# A nanobody against a uracil-DNA glycosylase-like protein

An arginine in a surface loop marks this site on the target, a uracil-DNA glycosylase-like domain-containing protein. Beside it lie a helix and a short strand. The binder is a nanobody, numbered sequentially rather than by an antibody scheme. All structures and binding outcomes here are computed, and none comes from measurement.

Target sequence: MGSAADLDAFIGRLAAVEPGPACTNFFDYSMPENAVRRANLRLYLSEMLDRSPEVLLVGEAPGFRGMRITGVPFTNRTMFEGPPNSFGLFGAGKGYILPSDAARVPAEPTATVMWQVLAELEFLPLLWSAFPWHPHLPGQPGTNRTPRPAETALGTTFWQALVELFAIRRLVAVGNVAHRSLMQAGLDVPKVRHPSHGGRTGFRQGLQDLLPK

Starting nanobody: QVQLVESGGGSVQAGGSLRLSCAASGQTSSLLDFGWFRQAPGKEREGVAALRLLGGRTYYADSVKGRFTVSLDNAKNTVYLQMNSLKPEDTALYYCAASRLIVYEPFDPSEYDYWGQGTQVTVSA

The arginine is target Arg169. From the binder's CDR3 loop, Leu101 rests against it, Ile102 hydrogen-bonds to it through the backbone, and Glu111 forms a salt bridge with it. Binder Tyr104 lies along target Ala167, Ile168 and Arg169, hydrogen-bonding to the backbone of Val163 and Ile168. In CDR2, Leu54 covers target Trp159, Gln160, Val163 and Leu187.

Each candidate carries substitutions in the binder and is compared with the best design so far, from which it is made.

## CDR3 and the Arg169 loop

Val103Pro, in CDR3, is predicted to diminish binding sharply. Valine only grazes target Arg169, yet the proline variant cannot be placed reliably on the target. Proline restricts the backbone and may distort the loop between binder Ile102 and Tyr104.

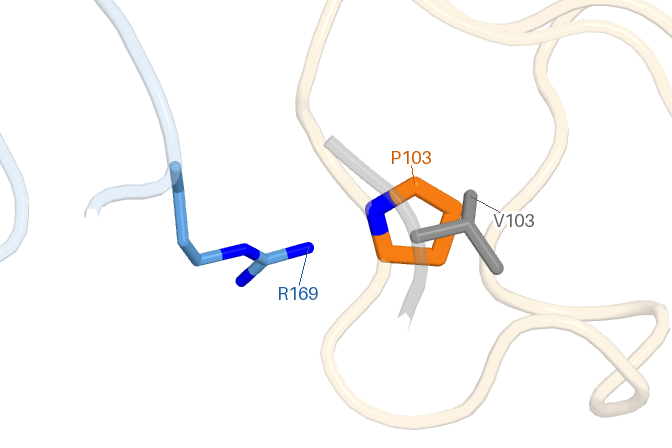
Val103Pro beside target Arg169, with the old side chain gray, the new one orange and target residues blue. Dashes in these pictures mark polar contacts in a single prediction; the text follows the consensus of the predictions, so the two can differ.

With Leu54Phe, Leu101Met and Tyr104Glu together, the nanobody is far less likely to bind, by the model. No dependable complex emerges. Glutamate removes the ring that lies along the target loop, and phenylalanine may crowd target Val163 and Leu187, but their effects cannot be separated.

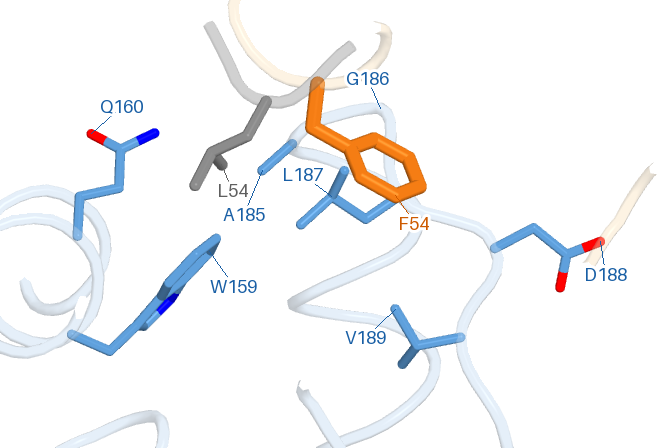
Leu54Phe laid onto the earlier design's pose, near target Trp159, Gln160 and Leu187.

Ile102Trp is expected to hurt badly. The backbone hydrogen bonds to target Arg169 could in principle survive a side-chain change, but the model finds no convincing arrangement. The bulky indole may not fit where the chains approach so closely.

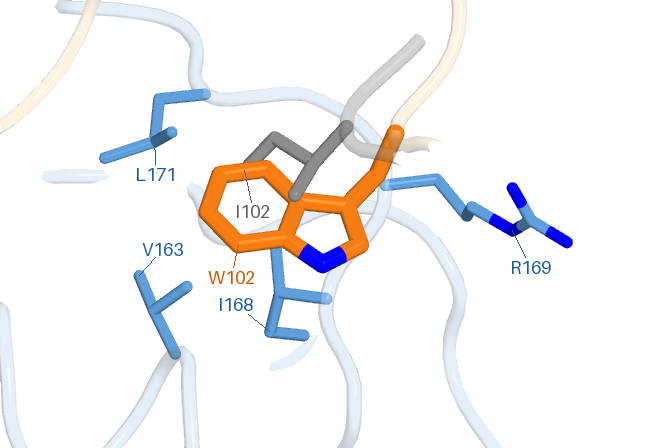
Ile102Trp laid onto the earlier design's pose, among target Val163, Ile168, Arg169 and Leu171.

Under Tyr104Met, the modelled interaction gets much weaker. The binder's position becomes uncertain. Methionine offers neither a flat ring nor a hydroxyl for the backbone of target Val163 and Ile168, which suggests that hydrophobicity alone is not enough here.

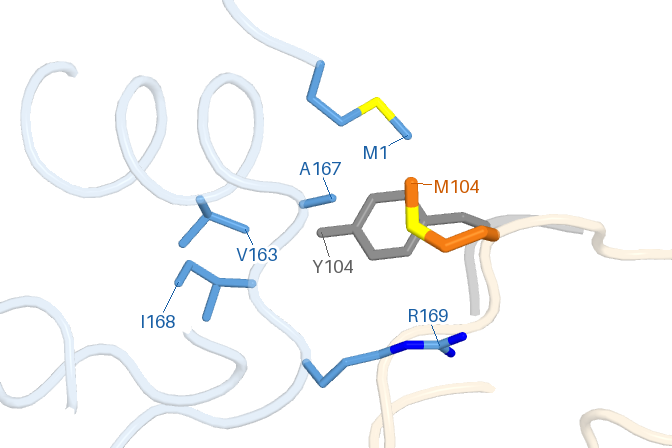
Tyr104Met laid onto the earlier design's pose, beside target Val163, Ala167, Ile168 and Arg169.

## CDR2 and CDR3 across the helix and loop

The combination of Leu53Lys, Gly56Ser and Arg100Asp is predicted to boost binding. In CDR2, Lys53 settles against target Leu187, which leucine only brushed, and unchanged Arg52 gains a salt bridge with target Glu164. Neither Ser56 nor Asp100 makes a lasting contact, although losing the CDR3 arginine may ease repulsion from target Arg169. No single substitution can take the credit, and all three are carried forward.

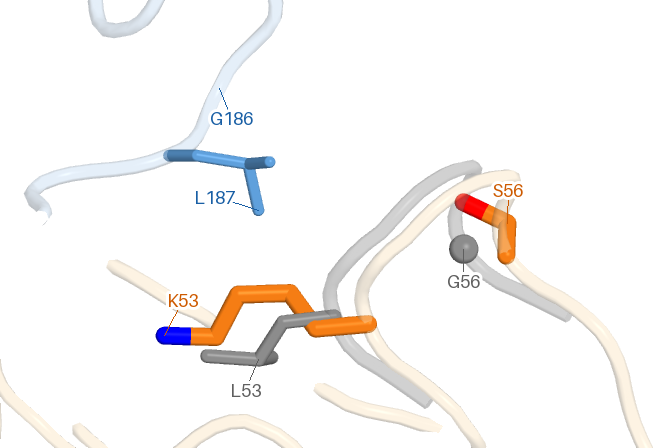
Leu53Lys and Gly56Ser, with target Gly186 and Leu187.

A candidate with Leu54Met, Leu101Asp and Tyr104Ile is less likely to bind, by the model. Met54 keeps leucine's partners, and Asp101 trades nonpolar contact for a salt bridge with target Arg170. However, Ile104 lacks tyrosine's hydrogen bonds and its contact with target Ile168, and binder Ile102 loses a hydrogen bond to Arg169. The new charge pair apparently does not repay these losses.

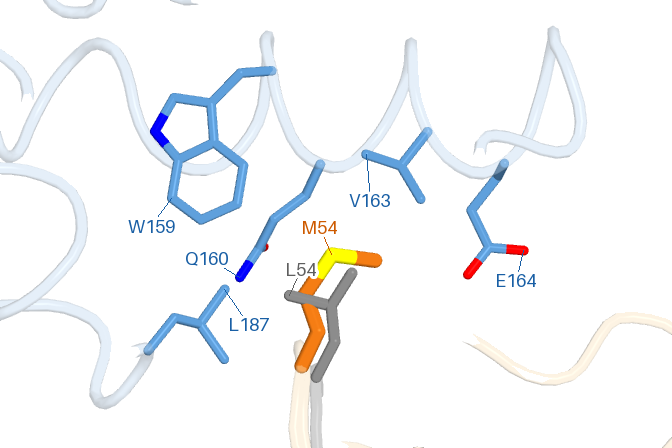
Leu54Met among target Trp159, Gln160, Val163, Glu164 and Leu187.

Tyr104Arg is expected to hurt. Arginine hydrogen-bonds to the backbone of target Ala167 in place of Val163 and Ile168, and brings a positive charge close to target Arg169. Repulsion and the lost tyrosine contacts probably both contribute. The contacts do not explain why arginine fares less badly than methionine did.

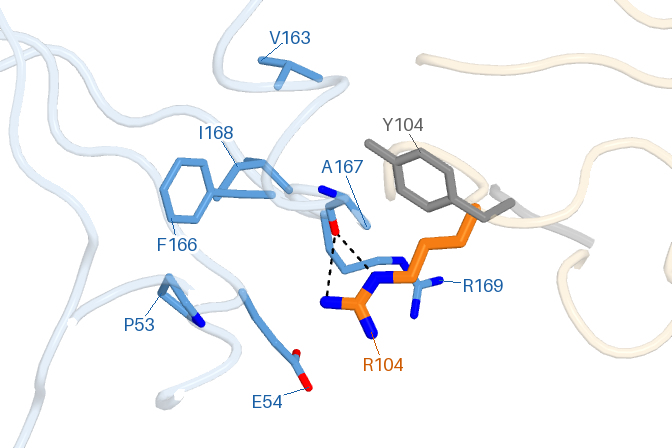
Tyr104Arg beside target Val163, Ala167, Ile168 and Arg169.

When Arg57Pro, Leu101Val and Ile102Arg are combined, the modelled interaction gets far weaker. The resulting placement is unreliable. In the best design so far, CDR2 Arg57 forms a salt bridge with target Glu164, which proline cannot do. Arg102 also adds positive charge near target Arg169 and Arg170, so there are several plausible causes.

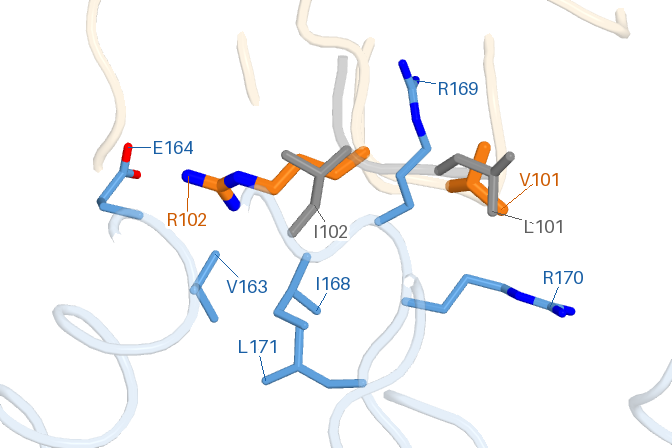
Ile102Arg and Leu101Val, with target Ile168, Arg169, Arg170 and Leu171.

Leu54Phe, Leu101Asp and Glu111His together are predicted to diminish binding greatly. The model settles on no credible complex. Histidine removes the negative charge paired with target Arg169, and phenylalanine again enlarges position 54. Asp101 appeared earlier in an intact complex, so it is unlikely to be the sole cause.

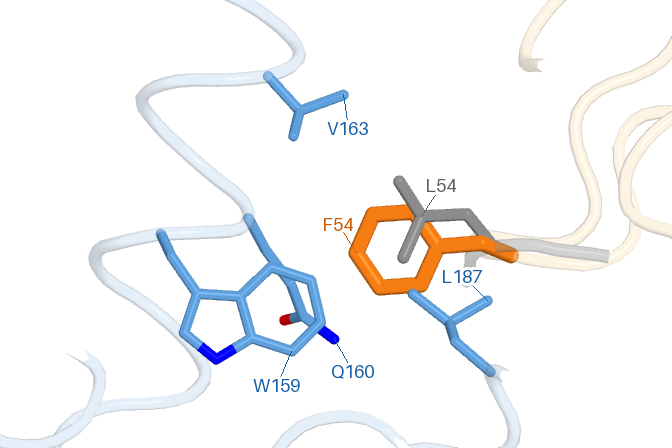
Leu54Phe against target Trp159, Gln160, Val163 and Leu187.

## The Val163–Leu187 patch and CDR1

Leu54Val makes the nanobody more likely to bind, by the model. Valine keeps target Val163 and Leu187 but gives up Trp159 and Gln160, while binder Ile102 gains contact with target Ile168. A shorter nonpolar side chain may let the binder seat more closely. The substitution is retained.

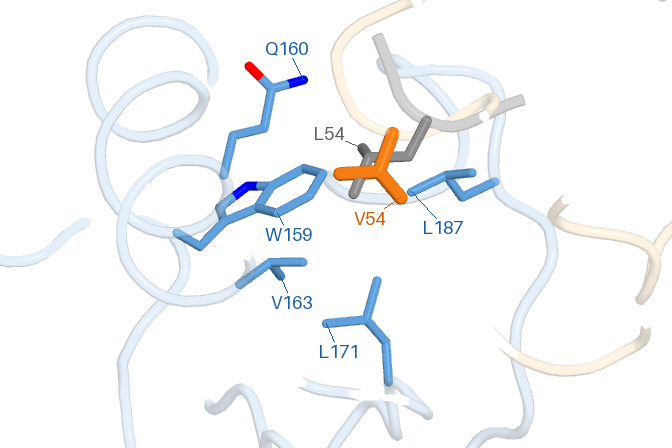
Leu54Val among target Trp159, Gln160, Val163, Leu171 and Leu187.

Thr28Ala, in CDR1, is expected to help. Neither residue touches the target consistently, although binder Val54 now reaches target Gln160. The effect is presumably indirect, and the contacts do not reveal its mechanism. Ala28 joins the best design so far.

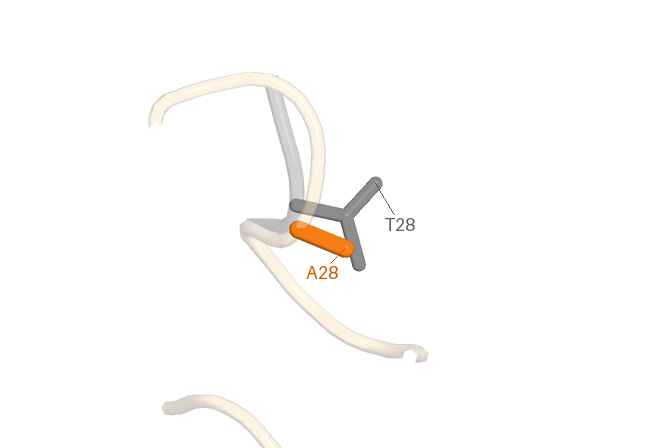
Thr28Ala, with no target residue close enough to be drawn.

With Val54Gln, the modelled interaction gets much weaker. Glutamine keeps valine's partners and even adds a hydrogen bond to the backbone of target Gln160, but binder Ile102 loses target Ile168. A longer, polar side chain seems poorly suited to the nonpolar Val163–Leu187 patch and may undo the closer seating.

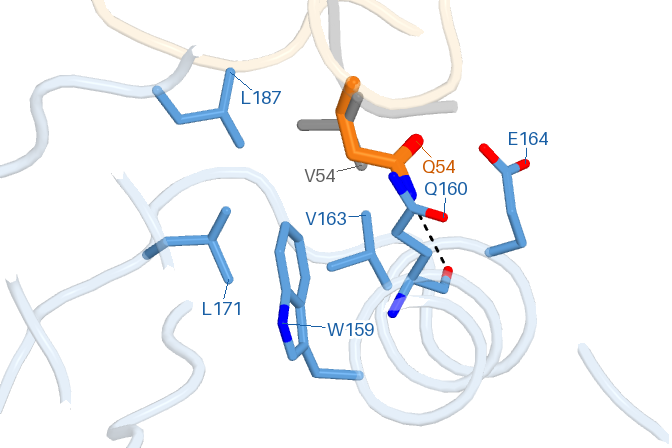
Val54Gln among target Trp159, Gln160, Val163 and Leu187.

## The Asp188 and Glu164 edges and the neighbouring loop

Ser30Asn, Lys53Asn and Val103Gln are jointly predicted to diminish binding substantially. Asn30 and Gln103 touch the target only lightly, and Asn53 gives up lysine's firm contact with target Leu187. Binder Ser29 loses its hydrogen bond and contact with target Asp188, and Val54 loses target Gln160. New contacts from binder Leu31 to Leu187 and Leu101 to Arg169 apparently fail to compensate.

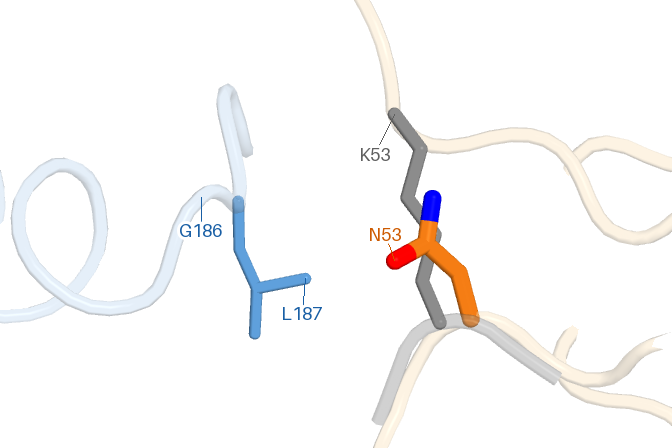
Lys53Asn beside target Gly186 and Leu187.

The set Ser29Met, Ser30Arg and Glu111Asp leaves the nanobody less likely to bind, by the model. Met29 still touches target Asp188 but lacks serine's hydrogen bond, while Arg30 gains one to the Asp188 backbone. Asp111, shorter than glutamate, no longer reaches target Arg169 despite having the same charge. Either loss could account for the result.

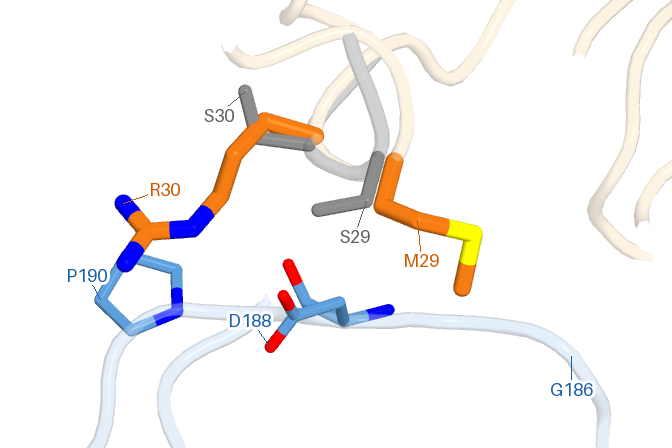
Ser29Met and Ser30Arg, with target Gly186, Asp188 and Pro190.

Arg52Gln is expected to hurt. By this stage, binder Arg52 only skims target Glu164; glutamine makes no persistent contact, and binder Val54 loses target Gln160. The arginine may offer longer-range attraction to Glu164 or support the shape of CDR2.

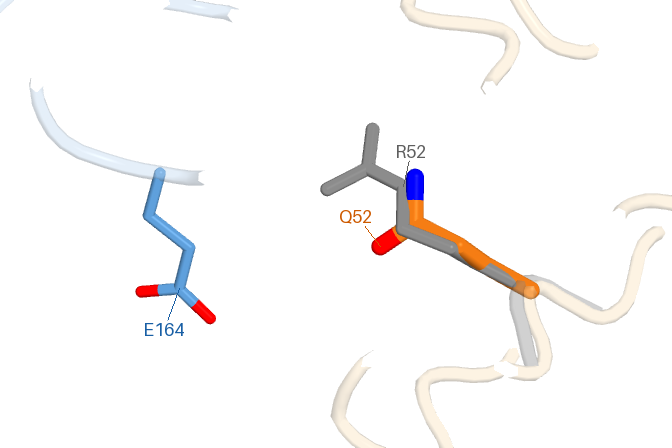
Arg52Gln near target Glu164.

Ser30Ala leaves the modelled interaction about as strong as before. Both side chains merely brush target Asp188, so this hydroxyl appears dispensable. The best design so far keeps Ser30.

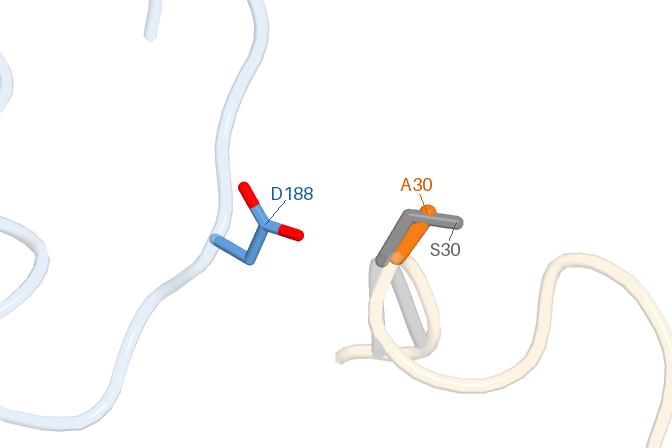
Ser30Ala near target Asp188.

Combining Lys53Phe, Ile102Thr and Tyr104Leu is predicted to diminish binding severely. No trustworthy complex results. Threonine offers less nonpolar surface to target Ile168, and leucine cannot supply tyrosine's side-chain hydrogen bonds. The effect of phenylalanine beside target Leu187 is not isolated.

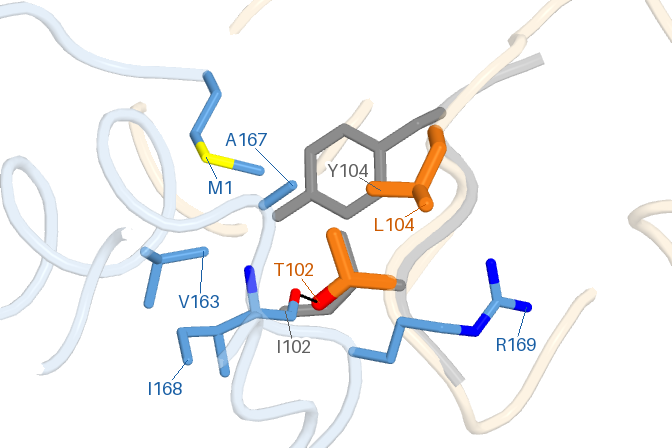
Ile102Thr and Tyr104Leu, with target Val163, Ala167, Ile168 and Arg169.

A candidate bearing Ser30Arg, Arg52Tyr and Ile102Glu is far less likely to bind, by the model. Its orientation on the target is unresolved. Glutamate might seem a match for target Arg169, but it replaces a nonpolar side chain resting against target Ile168. Tyr52 also removes a positive charge near target Glu164, so the cause remains ambiguous.

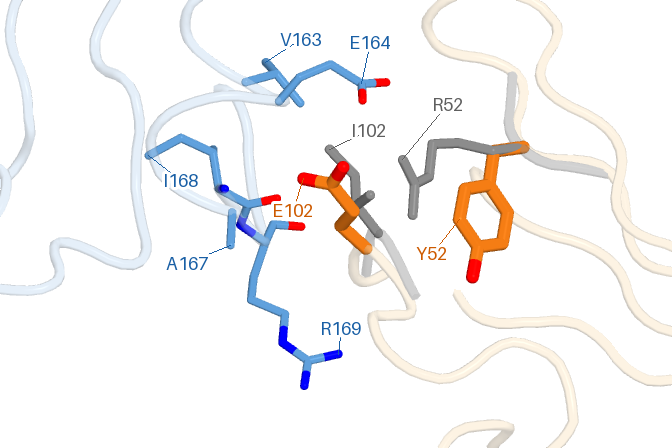
Ile102Glu and Arg52Tyr laid onto the earlier design's pose, with target Glu164, Ile168 and Arg169.

## The whole interface

The best design overall carries Thr28Ala, Leu53Lys, Leu54Val, Gly56Ser and Arg100Asp. By the model, it is far more likely to bind than the starting nanobody, and its interface is predicted with confidence.

Final nanobody: QVQLVESGGGSVQAGGSLRLSCAASGQASSLLDFGWFRQAPGKEREGVAALRKVGSRTYYADSVKGRFTVSLDNAKNTVYLQMNSLKPEDTALYYCAASDLIVYEPFDPSEYDYWGQGTQVTVSA

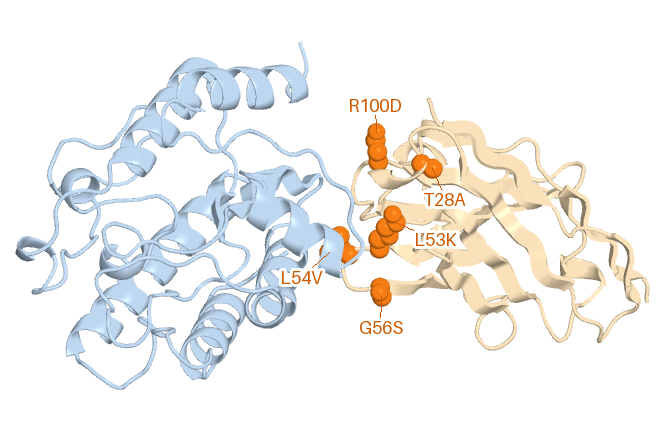
The final complex, with the target pale blue, the binder pale orange and side chains that differ from the start as orange spheres.

At the target's Arg169 loop, the predictions favor keeping the original CDR3 contacts. Binder Ile102 pairs with the Arg169 backbone and rests against Ile168, while Tyr104 supplies both a ring and hydrogen bonding. Every candidate replacing either is predicted to bind less well. Leu101 lies against target Arg170 and Glu111 has the length to reach Arg169, although these two are changed only in combinations.

On the target's Val163–Leu187 patch, the predictions favor a compact nonpolar residue at binder position 54, with Lys53 alongside Leu187. Polar contacts surround this core: binder Arg57 pairs with target Glu164, with Arg52 nearby, Ser29 hydrogen-bonds to target Asp188, and framework Asn74 hydrogen-bonds to the backbone of target Gly186. Binder position 28 favors alanine over threonine, and position 30 accepts serine or alanine.

The predictions argue against a bulky residue at binder position 102, proline at 103, positive charge at 104 and a long polar side chain at 54. They also disfavor adding a hydrogen bond or salt bridge at the expense of the close fit along target Ile168 and Arg169.